Single substitutions in a minibinder designed against an antibiotic biosynthesis monooxygenase

The target was an antibiotic biosynthesis monooxygenase from Phyllobacteriaceae: MIRRIWRGYTRPENADAYEHLLDSLMFPAVEGMRLPGYKSMELLRRDTDDGEIEFVWVINFDSTKDLSPLRAEGNDPVSVPRAAQKLLIRWDERATYYDMRQSRPRG

The starting design was a minibinder of 72 residues: MRELVERVFPDFEIVSLQQLIPDQWKAILEDKEDPDREYIVVIIREPDEYEILLYPVDGEDSKPKVYREPVQ

The predicted pose of the binder on its target:
Amino acid sequence: MIRRIWRGYTRPENADAYEHLLDSLMFPAVEGMRLPGYKSMELLRRDTDDGEIEFVWVINFDSTKDLSPLRAEGNDPVSVPRAAQKLLIRWDERATYYDMRQSRPRG
Amino acid sequence: MRELVERVFPDFEIVSLQQLIPDQWKAILEDKEDPDREYIVVIIREPDEYEILLYPVDGEDSKPKVYREPVQ
């Protein structure tokens, strides 16, 4: 399993609006791509010590060779629409791919 | 691919255009007369046609408009 991770940060007053934008637009758009091996997405949210709100957007794939252009050499730049840029303080310019090495579900 | 997008959407400006994999592209477009109106476009090459999905960024409806253009 391959996990694609991207992080974005908002001020608290923009967090709910940004989460809504992800749910109403970004997630449907990614699902519409029908990328090979696509399995699921997860969104994580937390308050940081600096008073920002951190979002972690995880896209999970089964192992697939057809994603190699996106995985190679950090070659997954993330284009952010202006509507999202108005809500974000900062964000990852590139998504990062991880091989899942261990998964230990409760037995 | 730029030429295809400009032909299908002559009233929009291409802000970004990225090939994701050999048969798929993502673009961000803006209305030339109202740049606050943004769109995300997903383009998928089928054997005979491009399937083009247009998602309005500021729309309440998450369903895309769908266009089909012949592969030259």

The binder laid four strands across a site built from helices and loops. Target residues L25, P28, A29, M33 and P81 offered a largely nonpolar surface, bordered by the charges of R34 and R82 and by exposed loop backbone. Each mutant was compared with the incumbent, the best design up to that point. All structures and changes in binding described here were predicted by computation, and none was measured.

The first mutant, E51W, replaced a fourth-strand glutamate that formed a salt bridge with target R34. It was predicted to weaken binding greatly. The binder could no longer be placed reliably on the target, so any explanation is tentative, but exchanging a complementary charge for a bulky indole was a plausible cause.

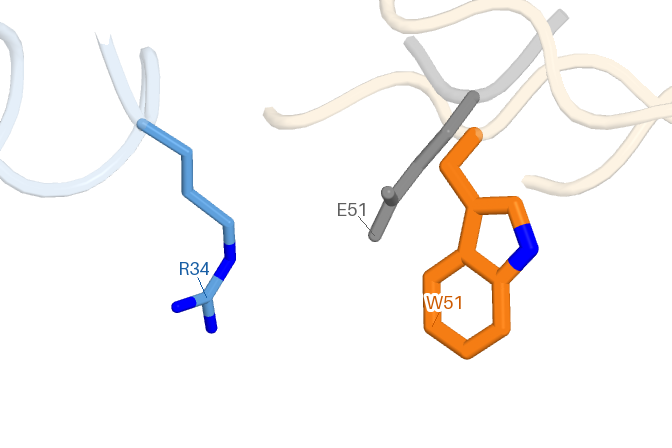
E51W beside target R34, with the old side chain in gray, the new one in orange and the target in blue. The close-ups each come from a single predicted structure, whose polar contacts are dashed; a bond that most other predictions lack is treated as absent in the text.

L20Y altered a first-strand leucine that rested against target M33. Predicted binding was essentially unchanged. The tyrosine kept M33 and reached target L70, while binder K26 lost its contact with M33. The position apparently had room for a ring without profiting from it.

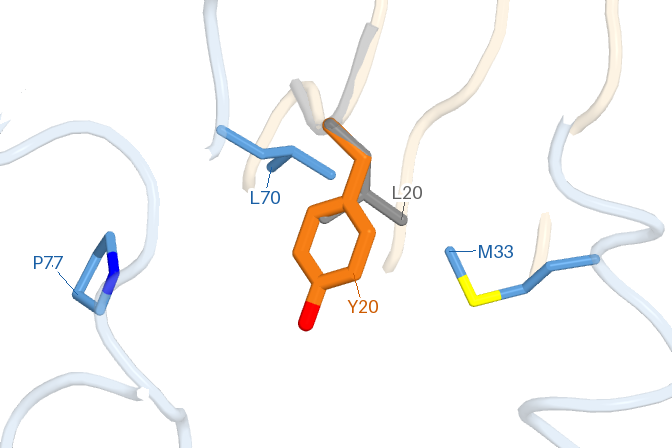
L20Y with target M33, L70 and P77.

I21Y changed the neighbouring isoleucine, which touched target P36 and L67. The predicted effect was negative. The tyrosine retained P36, exchanged L67 for target P69 and L70, and hydrogen-bonded to the backbone of target D66. Binder L20, however, left target M33 for N75 and P77, suggesting that the large ring was accommodated only by displacing the strand.

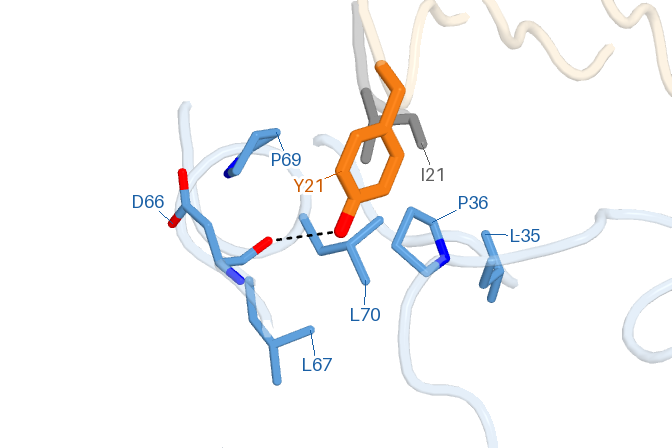
I21Y among target P36, D66, L67, P69 and L70.

In the second strand, I28Q replaced an isoleucine lying over target S79 and P81. This mutant was predicted to diminish binding. Glutamine formed a hydrogen bond with S79 but gave up P81, and the polar contact probably did not repay the loss of nonpolar cover on the proline.

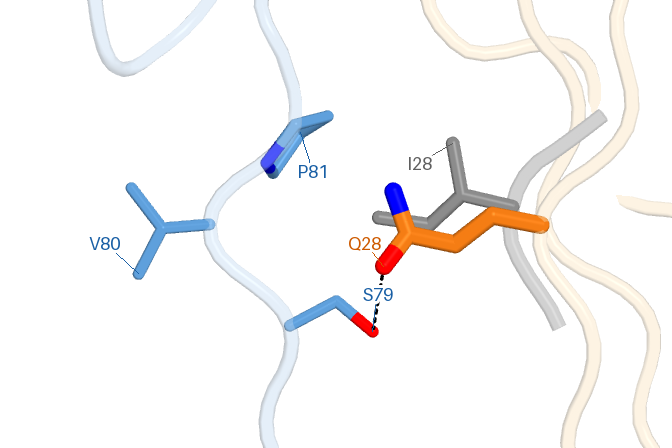
I28Q with target S79, V80 and P81.

I21T returned to the isoleucine against target P36 and L67. It was predicted to strengthen binding, and the mutant became the incumbent. Threonine preserved both contacts. Binder L20 gained target L35, binder Q24 moved its hydrogen bond from the backbone of target M33 to that of R34, and binder E46 formed a salt bridge with R34. A smaller branched side chain may have let this edge settle more comfortably.

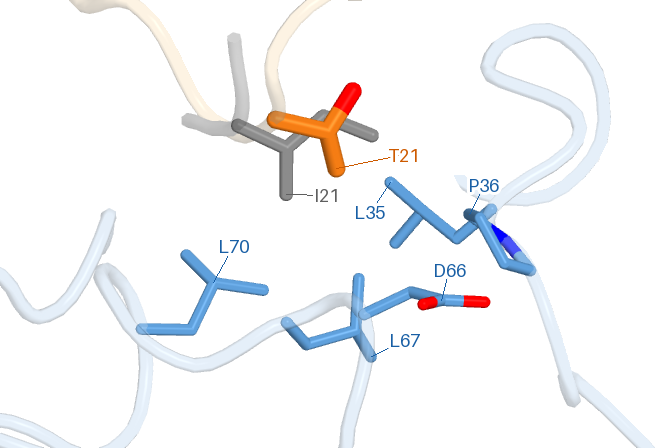
I21T among target L35, P36, D66, L67 and L70.

V57L lengthened a loop valine in contact with target L25. The predicted effect was neutral. Leucine kept L25 and added target P81, but binder I40 shifted from target L25 and M26 to A29, so the gains and losses may have cancelled.

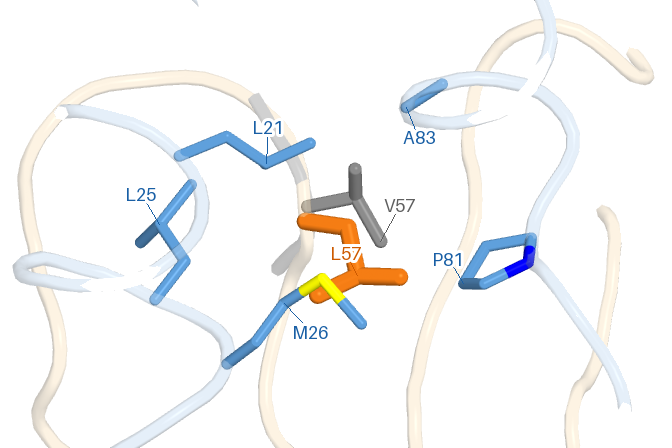
V57L with target L21, L25, M26, P81 and A83.

S16G removed a first-strand hydroxyl that, in the incumbent, hydrogen-bonded to target S79. Binding was predicted to weaken. Glycine made no lasting contact with the target, and the loss of the bond, perhaps together with glycine's poor ability to support a strand, could account for the result.

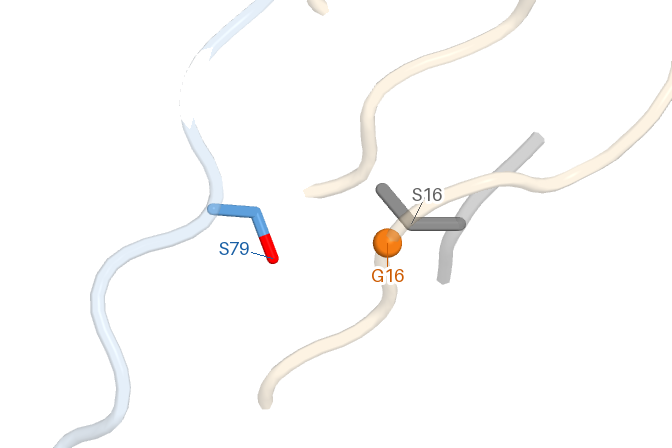
S16G beside target S79.

Q24L replaced the second-strand glutamine bonded to the backbone of target R34. It left predicted binding about where it was. Leucine leaned on target M33 instead, and this nonpolar contact seemed a roughly even exchange for the hydrogen bond.

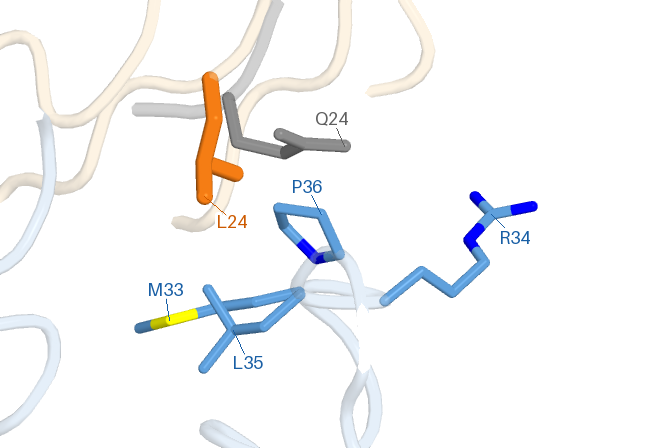
Q24L with target M33, R34, L35 and P36.

E38Y changed a third-strand glutamate that lay against target P81 and R82 and hydrogen-bonded to the backbone of R82 and A83. The predicted effect was strongly negative. No dependable model of the complex emerged. A carboxylate is well suited to the free backbone NH groups at the start of a helix, and tyrosine probably could not fill that role.

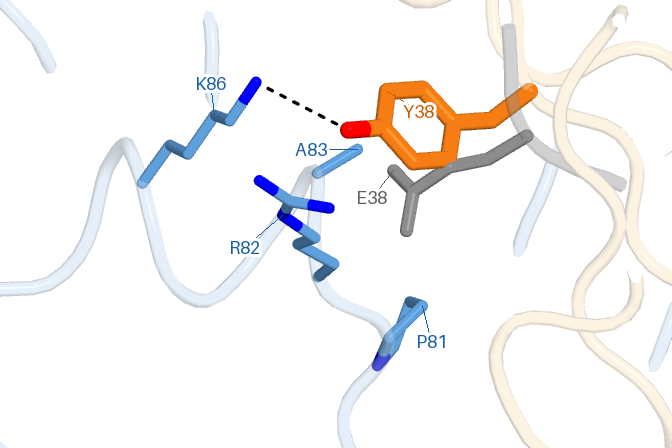
E38Y with target P81, R82, A83 and K86.

L20I reshaped the leucine that by now touched target M33, L35 and L70. No appreciable change in binding was predicted. Isoleucine held L35 and L70 but released M33, a loss perhaps tolerated because other binder residues also covered that methionine.

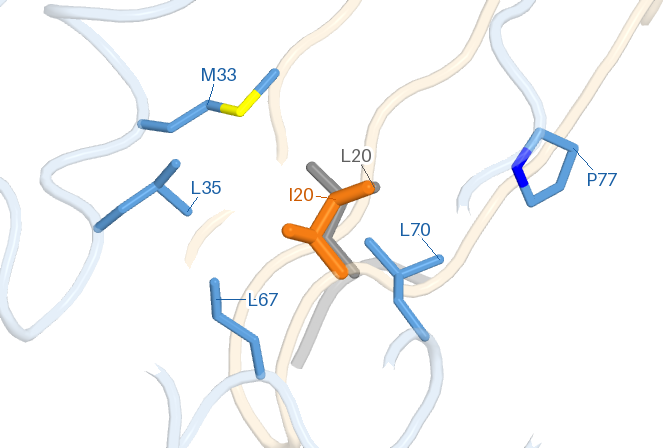
L20I among target M33, L35, L67, L70 and P77.

V57Y put an aromatic ring in place of the valine against target L25. The substitution was predicted to diminish binding sharply. Tyrosine met target L21 and A83 instead of L25, and binder I40, I44 and E46 each lost a contact. Since leucine had been tolerated, the ring was probably too large or rigid to sit against L25.

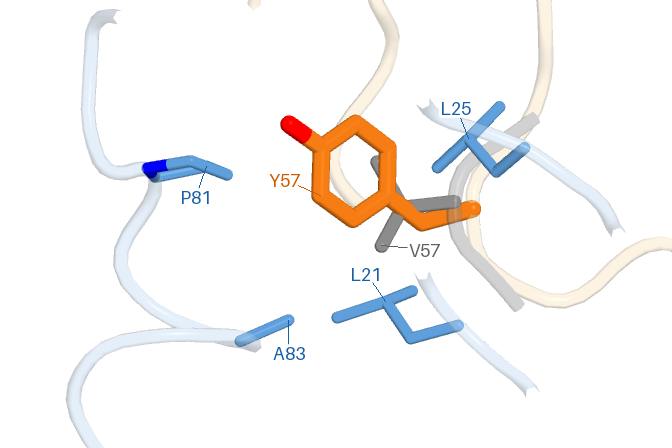
V57Y with target L21, L25, P81 and A83.

S62G removed the side chain of a loop serine that touched target P28. It was predicted to boost binding and was carried forward alongside I21T. The glycine formed a main-chain hydrogen bond with the backbone of target S24, although binder I40 and Y55 lost their contacts with target M26 and L25, respectively. Glycine's small size and conformational freedom probably let the loop approach the helix.

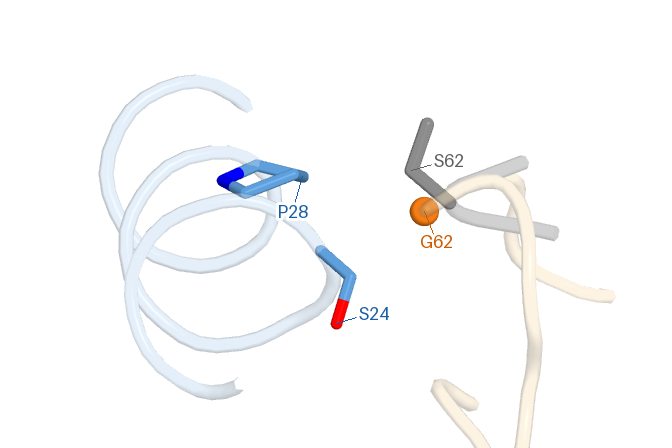
S62G beside target S24 and P28.

On this new incumbent, Q24V replaced the glutamine bonded to the backbone of target R34. Predicted binding stayed much the same. Valine touched target M33 and L35, while binder Q19 lost target P69 and binder L20 lost both L35 and a backbone bond to target L70. The local gain may have been offset along the first strand.

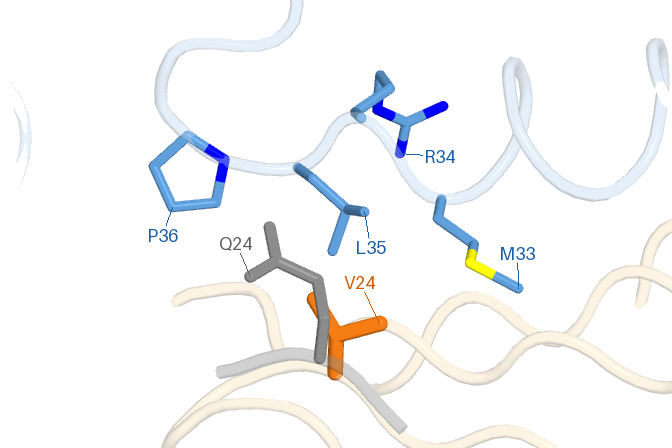
Q24V with target M33, R34, L35 and P36.

G62I placed a branched side chain on the glycine whose backbone bonded to target S24. A large weakening of binding was predicted. Isoleucine still touched S24, but the hydrogen bond disappeared, as did the one from binder K26 to the backbone of target S79. This supported the inference that the loop needed a small, flexible residue here.

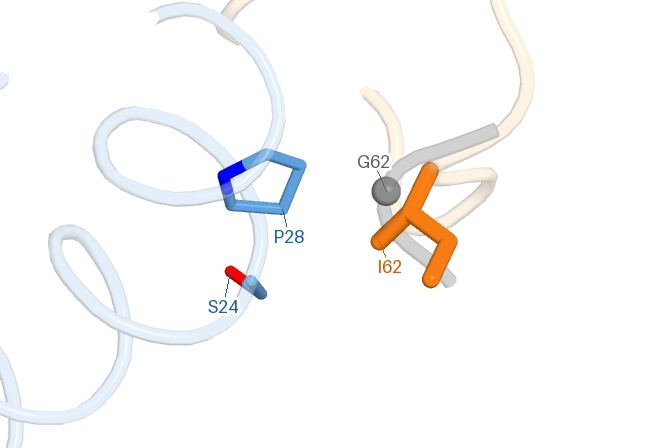
G62I beside target S24 and P28.

R45K exchanged a third-strand arginine that had no persistent partner on the target. The predicted effect was negligible, and lysine found no partner either. The contact of binder I44 with target M33 and the salt bridge from binder E46 to target R34 both lapsed, implying that neither was essential.

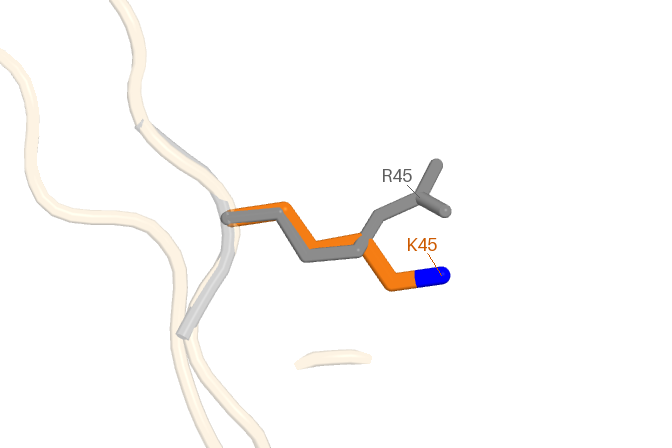
R45K, with no target residue near enough to be drawn.

Q24I again replaced the glutamine that bonded to the backbone of target R34. The mutant was predicted to bind about as well as the incumbent. Like valine, isoleucine met target M33 and L35 while binder Q19 lost target P69. Polar and aliphatic contacts appeared interchangeable at this position.

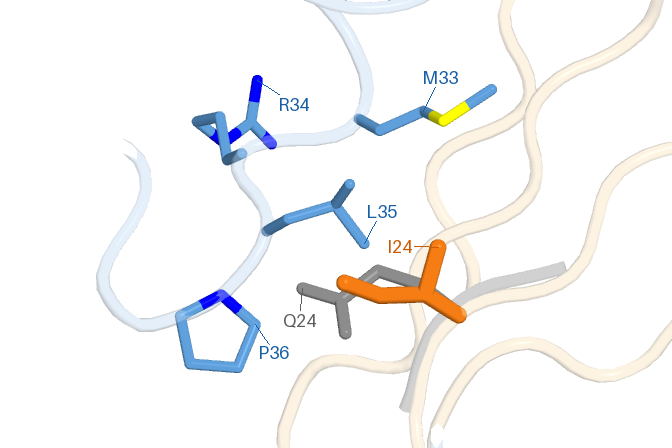
Q24I with target M33, R34, L35 and P36.

V42M extended a third-strand valine seated against target M33. It was predicted to weaken binding. Methionine kept M33 and added target A29, but binder K26 lost M33, and binder Q24 and E46 both lost their bonds to target R34. Each of these losses had been tolerated in other mutants, so their combination, or crowding by the longer side chain, may have been responsible.

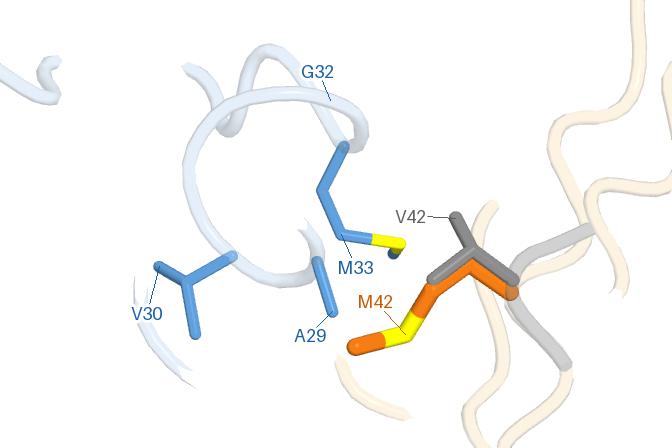
V42M with target A29, V30, G32 and M33.

E38V substituted a small nonpolar residue for the glutamate that touched target P81 and R82 and bonded to the backbone of R82 and A83. Binding was predicted to diminish greatly. Valine made nonpolar contacts with target L25, P81 and A83, and binder E30 picked up a bond to the R82 backbone, but the glutamate's hydrogen bonds were gone. With both a large and a small replacement faring badly, the missing carboxylate was the likeliest cause.

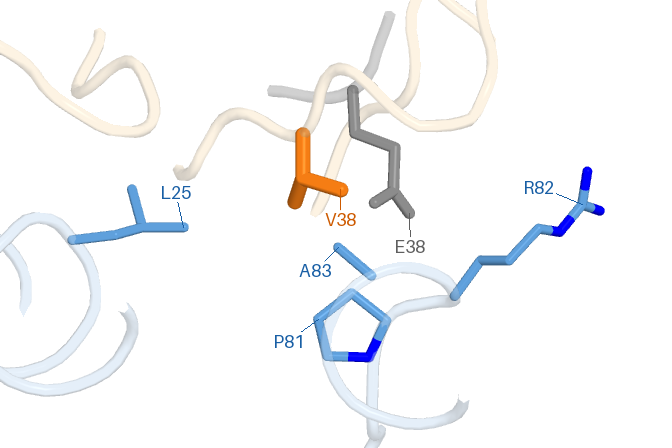
E38V with target L25, P81, R82 and A83.

The best design overall was I21T+S62G, which had a confidently modelled interface and was predicted to bind far more strongly than the starting design: MRELVERVFPDFEIVSLQQLTPDQWKAILEDKEDPDREYIVVIIREPDEYEILLYPVDGEDGKPKVYREPVQ

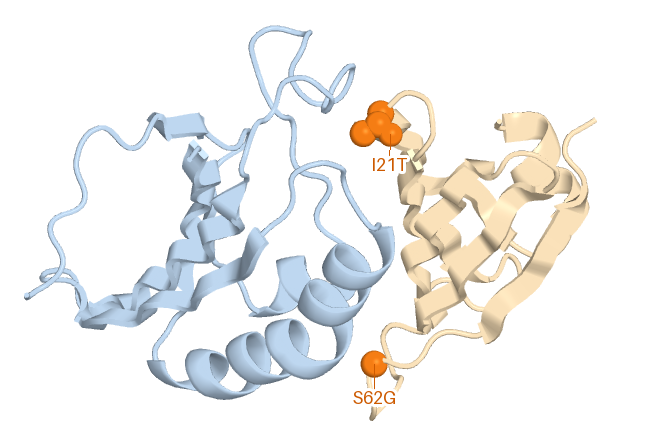
The final complex, with the target in pale blue, the binder in pale orange and the I21T+S62G substitutions marked by orange spheres.

Taken together, the predictions favored a nonpolar centre held between polar anchors. Binder E38, bonded to the backbone of target R82 and A83, was the best-supported anchor. Binder E51 opposite target R34 also appeared worth keeping, although only tryptophan was tried there, and serine was preferred to glycine at binder position 16. Between the anchors, the models favored compact aliphatic side chains on the binder: isoleucine at 28 over target P81, valine at 42 against target M33, and valine or leucine at 57 against target L25.

At the edges, the predicted gains came from smaller binder residues, namely threonine at 21 beside target P36 and L67, and glycine at 62, whose backbone reached target S24. Binder positions 20, 24 and 45 accepted the replacements tried without benefit. The predictions disfavored aromatic rings at binder positions 21, 38, 51 and 57, loss of the carboxylate at 38, a polar amide at 28, a longer chain at 42 and branched bulk at 62, even where the substitution brought new contacts with the target.